Designing a minibinder for an Arf-GAP domain-containing protein

The target is an Arf-GAP domain-containing protein from Bilateria, possibly a single domain of it: MAASAKRKQEEKHLKLLREMSSLPPNRKCFDCDQRGPTYTDMTVGSFVCTSCSGILRGLNPPHRVKSISMTTFTQQEIEFLQKHGNEVSINYRIPSDKHF

The starting minibinder is: QSLIEEIIFKLRMLRMLARYLAATEDEEIKEIIIEEAKEVIKEIIDLLSKAGGDDDFEEFSKNYEFYIRIFHKAYKSNNPKEFLELLKLLFKQ

Modelled complex:
Amino acid sequence: MAASAKRKQEEKHLKLLREMSSLPPNRKCFDCDQRGPTYTDMTVGSFVCTSCSGILRGLNPPHRVKSISMTTFTQQEIEFLQKHGNEVSINYRIPSDKHF
Amino acid sequence: QSLIEEIIFKLRMLRMLARYLAATEDEEIKEIIIEEAKEVIKEIIDLLSKAGGDDDFEEFSKNYEFYIRIFHKAYKSNNPKEFLELLKLLFKQ
Repeated sequence: MAASAKRKQEEKHLKLLREMSSLPPNRKCFDCDQRGPTYTDMTVGSFVCTSCSGILRGLNPPHRVKSISMTTFTQQEIEFLQKHGNEVSINYRIPSDKHF
Repeated sequence: QSLIEEIIFKLRMLRMLARYLAATEDEEIKEIIIEEAKEVIKEIIDLLSKAGGDDDFEEFSKNYEFYIRIFHKAYKSNNPKEFLELLKLLFKQ
């Protein structure tokens, strides 16, 4: 039945998301290092915290963000996240208020 | 200070966008990120113009000319590679 196959596919996708989330670069928010990201940025394929997901939605044009736990993902979306994920750090620093 | 906090927040947005721009190979995504980054740059320039004359911005005035020149050059750039290199200058220490 189509409903049973859909449910099995969703279970597979949830398993893949948990596996991706446990990979070292993905265990922290892409930007702020808060552990346990709660959202994906589907524009670029990164994992971020709730606070940074709000930042991404405030951009013009806004990024498309999806809650890891509260939404379902398509096969294409899973494959996109598998291809990208969070990068190993580039040594960029925000100027402190001391420098500005 | 609320104004300083807004500038730092916008710089955080810009850093995120610079990191994404450096990481992606998708030209369509690059265009989106550059458009977003230019909007953030314009907002930073506007905030900086409001901050002028504020005593709490002593550190700001030391580097103001450098930052404002980079922001204006990046805003006007039509070359993605040049744009990214200009953003890198902002965030190197």

Every structure and every effect on binding described here comes from computation rather than experiment.

Problem. The starting design is the first reference. What happens with L17E, Y20M and A23S, all in the binder's first helix?

Solution. The variant is predicted to bind worse and is set aside. Neither it nor the reference can be placed reliably on the target, so contacts cannot explain the difference.

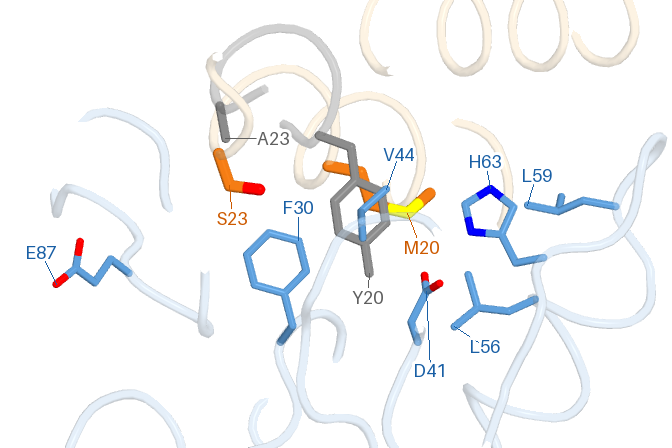
Y20M and A23S near target Phe30, Val44 and Leu56 in an uncertain pose, with old side chains gray, new ones orange and target residues blue. The close-ups each come from a single predicted structure, whose polar contacts are dashed; the discussion ignores those that don't recur across predictions.

Problem. How does R12I, in the first helix, affect the starting design?

Solution. It is predicted to destabilize the complex and is dropped. A long, positive side chain becomes a branched hydrocarbon, but without a dependable pose the cause stays unknown.

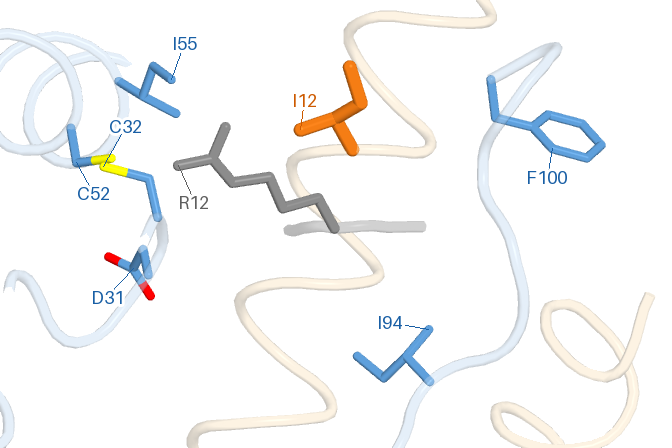
R12I in a tentative placement near target Asp31, Ile55 and Ile94.

Problem. What about A23H in the first helix, E36W in the second and Q93E at the binder's tail?

Solution. Together they are predicted to bind worse, so the starting design remains the reference. The binding arrangement is again too uncertain to offer a reason.

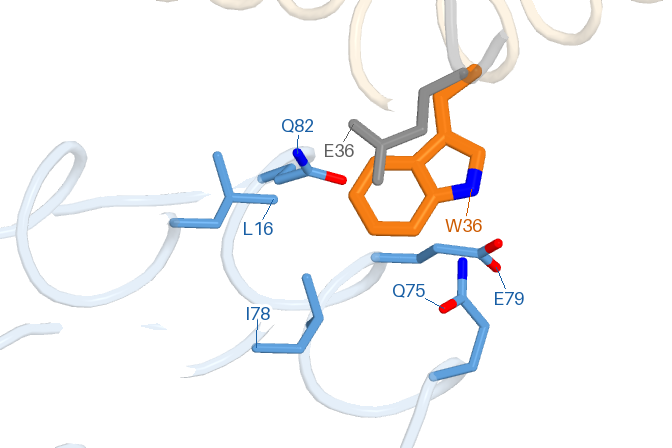
E36W near target Gln75, Ile78 and Glu79, with the old binder laid onto the variant's tentative pose.

Problem. What do A23K in the first helix and L84K in the fifth do together?

Solution. This variant is predicted to bind far better and becomes the reference. A well-defined pose now emerges, in which binder Lys23 lies against target Phe30 and Val88 and hydrogen-bonds to the backbone of target Gly85. Lysine suits such a site, offering a hydrocarbon stem to nonpolar neighbors and an amino tip to a backbone carbonyl. Binder Lys84 has no lasting contact, making Lys23 the likelier contributor, although neither replacement is tested alone.

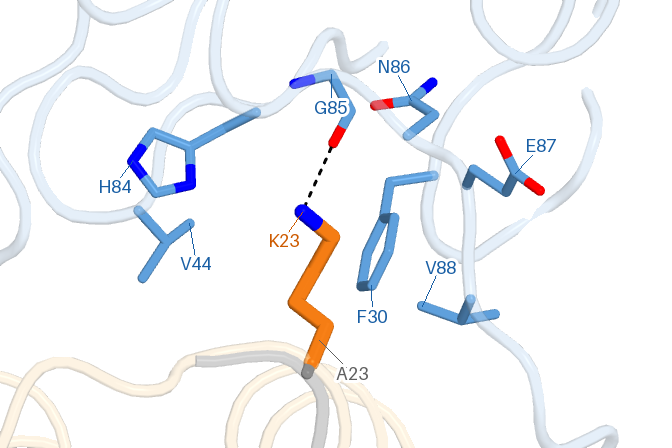
A23K among target Phe30, Gly85 and Val88.

Problem. With both lysines carried forward, what follows from R19N, I29T and F91Y, in the first, second and fifth helices?

Solution. They are predicted to destabilize the complex greatly, and are discarded. In the reference, binder Arg19 hydrogen-bonds to the backbone of target Phe30 and rests against that residue and target Tyr92. Binder Phe91 meets target Tyr92 and Pro95 and shares a backbone hydrogen bond with target Arg93, while binder Ile29 only grazes target Thr43 and Val44. The variant has no reliable pose. Asparagine's shorter reach or tyrosine's added hydroxyl could be responsible, but the three effects cannot be separated.

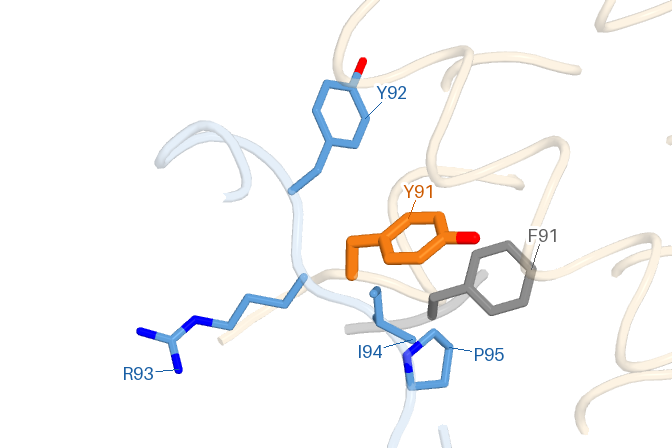
F91Y beside target Tyr92, Arg93 and Pro95.

Problem. How does the reference respond to L11N in the first helix and E36D in the second?

Solution. The variant is predicted to bind far worse and is not kept. Binder Leu11 normally touches target Pro95 and Phe100, while binder Glu36 lies against target Leu59 and Pro61 and hydrogen-bonds to target His63. The pose now becomes uncertain, perhaps because asparagine suits nonpolar rings poorly, or because aspartate places its charge differently.

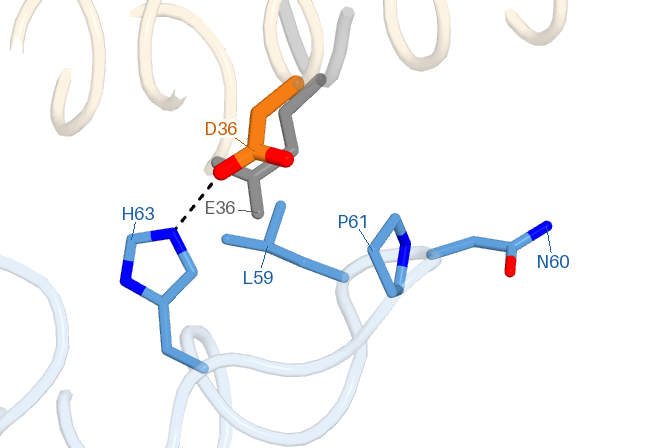
E36D beside target Leu59, Asn60, Pro61 and His63.

Problem. What does R12I do now that the reference carries A23K and L84K?

Solution. It is predicted to destabilize the complex severely and is dropped. Binder Arg12 lies along target Ile94 and Pro95, and with isoleucine no clear pose survives. Nonpolar neighbors alone evidently do not make a site suitable for isoleucine; arginine's reach or charged head may matter.

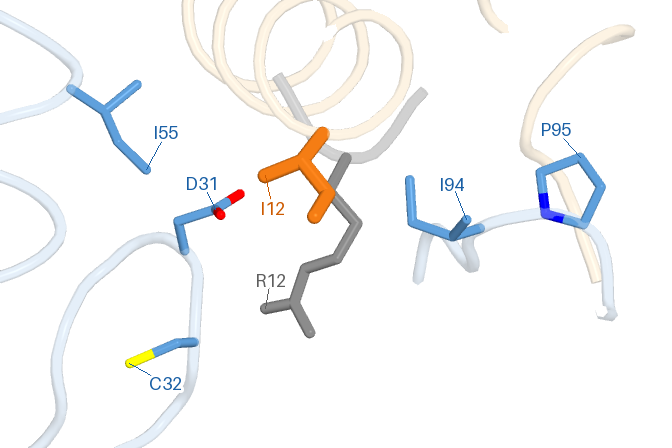
R12I with target Asp31, Ile94 and Pro95.

Problem. What about R12K paired with A18M, also in the first helix?

Solution. This variant, too, is predicted to bind far worse, leaving the reference unchanged. Its placement is unreliable. Lysine keeps the charge of binder Arg12 but lacks its flat guanidinium group, and methionine may crowd the spot where binder Ala18 meets target Tyr92. Either could account for the loss.

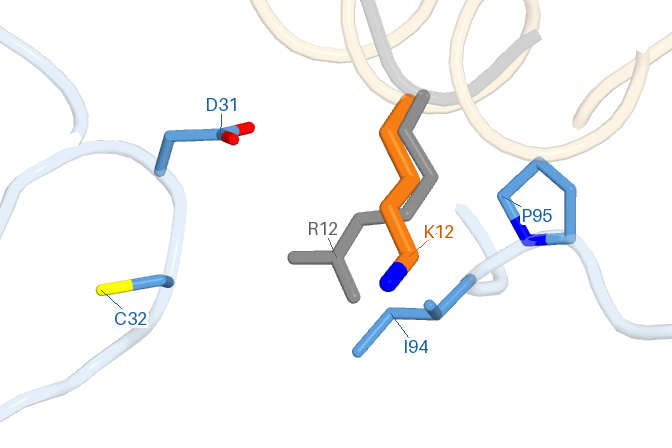
R12K near target Asp31, Ile94 and Pro95, with the variant laid onto the reference pose.

Problem. What is the effect of L90M, in the fifth helix?

Solution. The replacement is predicted to destabilize the complex greatly and is rejected. Binder Leu90 hydrogen-bonds through its backbone to target Arg93. Methionine could do the same, yet the pose becomes uncertain, so this contact does not explain the result.

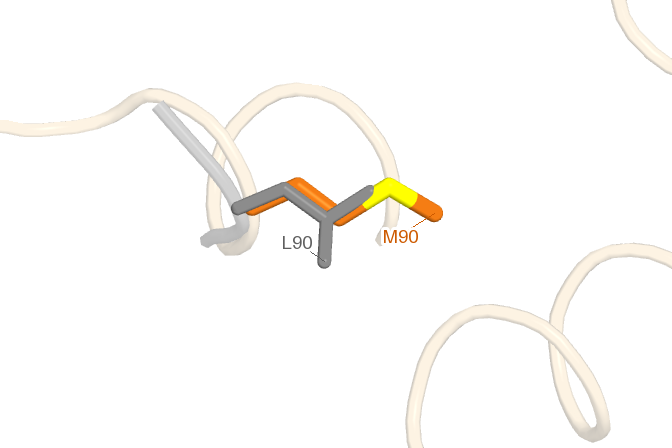
L90M, with no target residue close enough to be drawn.

Problem. How do A18L and L90F fare together?

Solution. The variant is predicted to bind far worse, and the reference stands. Both side chains grow, and no trustworthy pose remains. As with A18M, extra bulk may not fit against target Tyr92. However, replacing binder Leu90 can be costly by itself, so a need for alanine at binder position 18 is unproven.

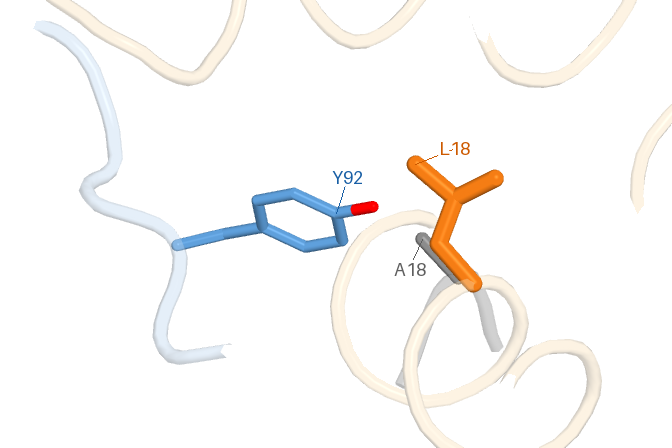
A18L next to target Tyr92.

Problem. What happens with F60H in the third helix and L90Q in the fifth?

Solution. The pair is predicted to destabilize the complex strongly and is set aside. Binder Phe60 touches target Phe100 in the reference, but neither His60 nor Gln90 of the variant keeps a steady contact. The binder shifts: its Met13 gains target Gly58 and Leu59, while its Leu11 leaves target Pro95 and its Arg15 loses a hydrogen bond to the backbone of target Tyr92. The new contacts apparently fail to compensate.

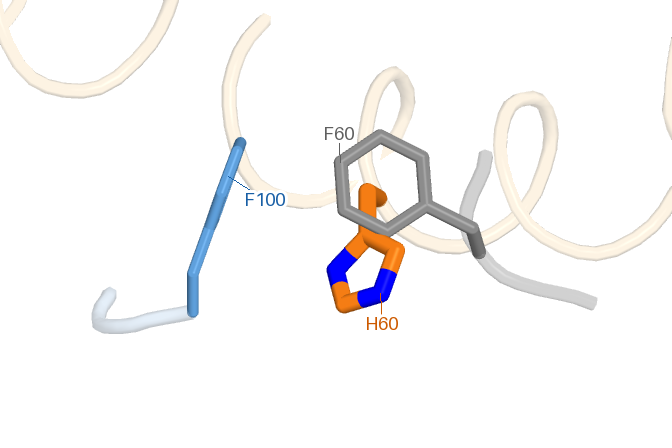
F60H near target Phe100, with the old binder laid onto the new pose.

Problem. And if F60H is combined with F91T instead?

Solution. Again the variant is predicted to bind far worse and is discarded. Neither new residue holds on to the target, so the contacts of binder Phe91 with target Tyr92, Arg93 and Pro95 disappear, and the pose shifts similarly. The shared F60H may drive that movement by putting a more polar ring beside target Phe100, but it is never tested alone.

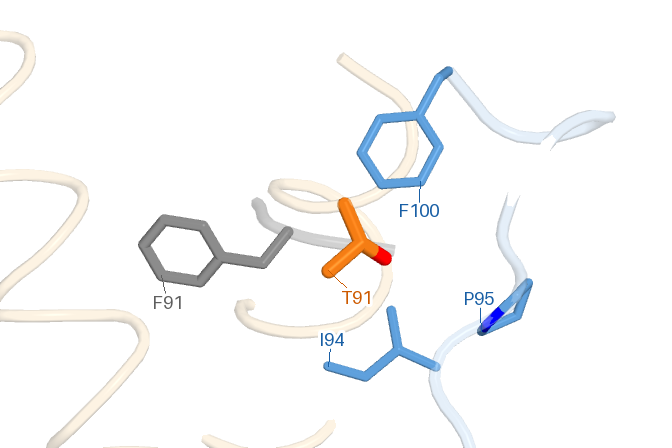
F91T near target Ile94, Pro95 and Phe100, with the old binder laid onto the new pose.

Problem. What does E25K, a charge reversal in the loop after the first helix, do?

Solution. It is predicted to stabilize the complex and joins the reference. Neither glutamate nor lysine steadily touches the target here, so the effect appears indirect. Binder Ile29, Tyr67 and Lys92 gain contacts with target Val44, Pro95 and Tyr92, respectively, while others lapse, including that of binder Leu11 with target Pro95. Longer-range electrostatics or an altered loop could be involved.

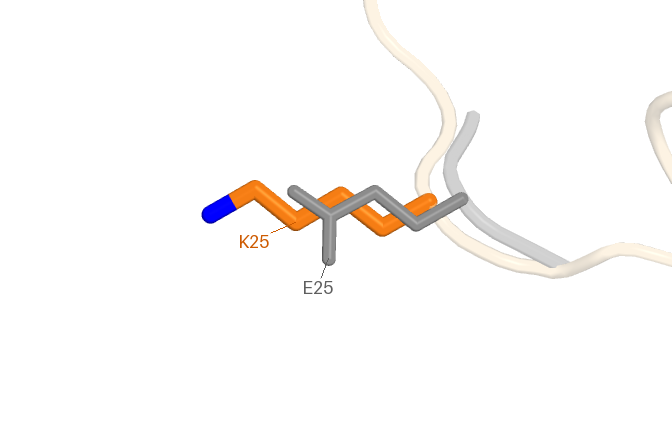
E25K, with no target residue near enough to be shown.

Problem. How does M13Q, in the first helix, compare with this new reference?

Solution. The variant is predicted to bind far worse, so methionine stays. Binder Met13 rests on target Ile55; glutamine touches both that residue and target Leu59. Touching more is not necessarily helpful, since a polar amide probably pays to shed water beside these hydrocarbons. Binder Lys23 also loses target Val88, and binder Glu35 loses target Pro61.

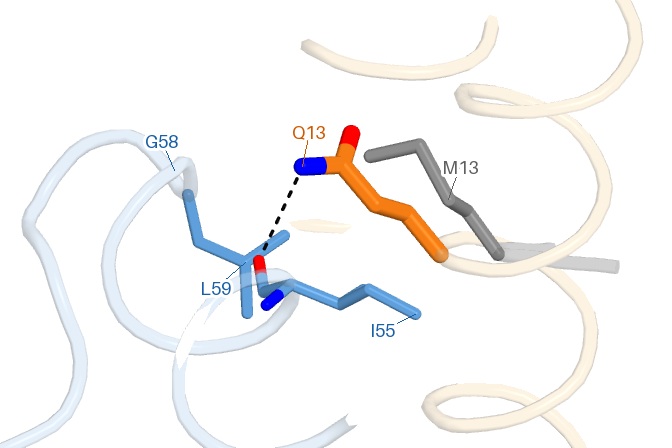
M13Q beside target Ile55, Gly58 and Leu59.

Problem. What comes of E36N in the second helix, E85K in the fifth and K92M in the tail?

Solution. The combination is predicted to bind better, and all three replacements are carried forward. Like glutamate, binder Asn36 touches target Leu59 and hydrogen-bonds to target His63, but it trades packing against target Pro61 for hydrogen bonds to the backbone of target Asn60 and Pro61. Its amide can donate hydrogen bonds, which may distinguish it from glutamate and the earlier aspartate. Binder Met92 keeps lysine's contact with target Tyr92, and binder position 85 makes no lasting contact either way. Elsewhere, binder Ile33 gains target Val44, while binder Arg12 loses a salt bridge to target Asp31. No single replacement can be credited.

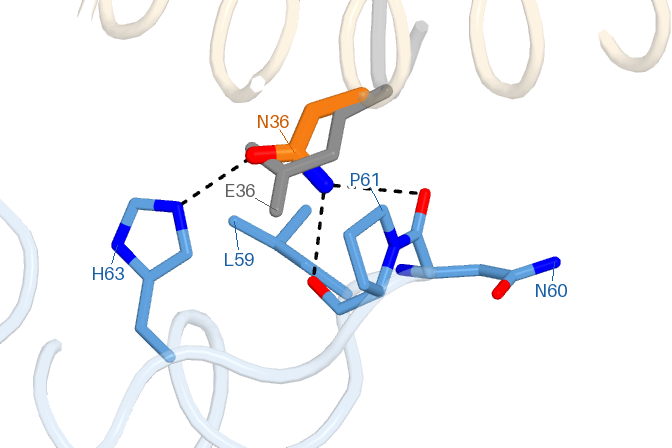
E36N with target Leu59, Asn60, Pro61 and His63.

Problem. What is the result of R12I and Y20R in the first helix, with E43M in the second?

Solution. They are predicted to destabilize the complex greatly and are not adopted. Binder Tyr20 nestles among target Phe30, Val44 and Ser46, hydrogen-bonding to the serine. Arginine keeps that bond and adds salt bridges to target Asp31 and Asp41, but the pose moves. Binder Arg15 loses its own bridge to target Asp31, and binder Ile12 lacks arginine's contact with target Ile94. Binder position 43 has no steady contact before or after. Since R12I is unfavorable alone, Y20R cannot be singled out.

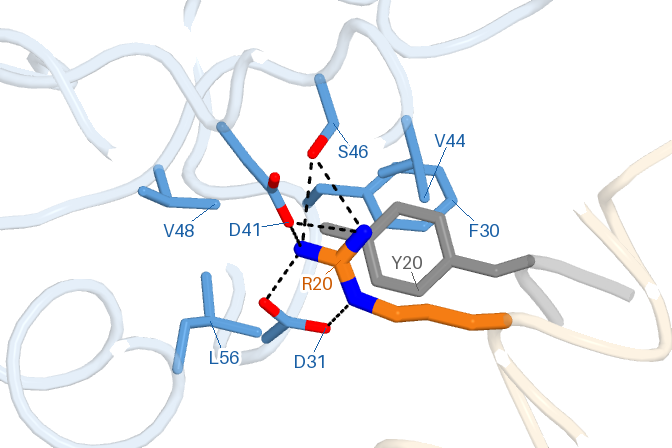
Y20R among target Phe30, Asp31, Asp41 and Ser46.

The best design carries A23K, E25K, E36N, L84K, E85K and K92M. It has a confidently modelled interface and is predicted to bind far better than the start: QSLIEEIIFKLRMLRMLARYLAKTKDEEIKEIIIENAKEVIKEIIDLLSKAGGDDDFEEFSKNYEFYIRIFHKAYKSNNPKEFKKLLKLLFMQ

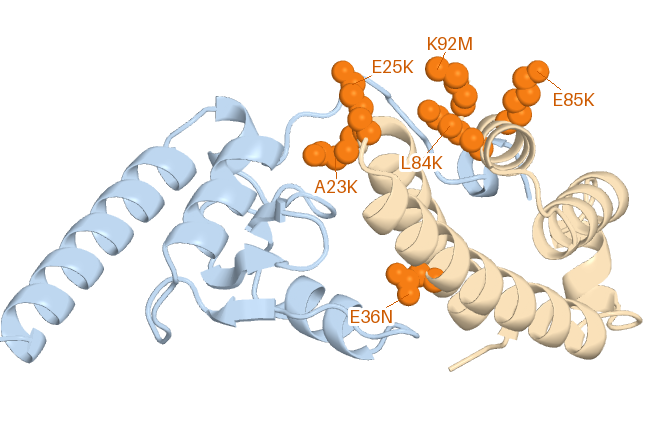
The final complex, with the target pale blue, the binder pale orange and side chains that differ from the start as orange spheres.

The predictions favor a binder whose first helix carries much of the interface. On it, they favor methionine at position 13 against target Ile55, arginine at 12 along target Ile94, and arginine at 15 paired with target Asp31. Binder Arg19, Tyr20 and Lys23 gather around target Phe30, each combining nonpolar surface with a hydrogen bond to the target.

Beyond that helix, the favored design offers an amide at position 36 to the target loop from Leu59 to His63. Its aromatic Phe60, Tyr67, Phe71 and Phe91 cover the patch formed by target Tyr92, Pro95 and Phe100, and lysine is preferred over glutamate at binder position 25.

The predictions argue most directly against isoleucine at binder position 12, glutamine at 13 and methionine at 90. More tentatively, because those replacements come in combinations, they disfavor extra bulk at 18 and more polar side chains at 11, 60 and 91.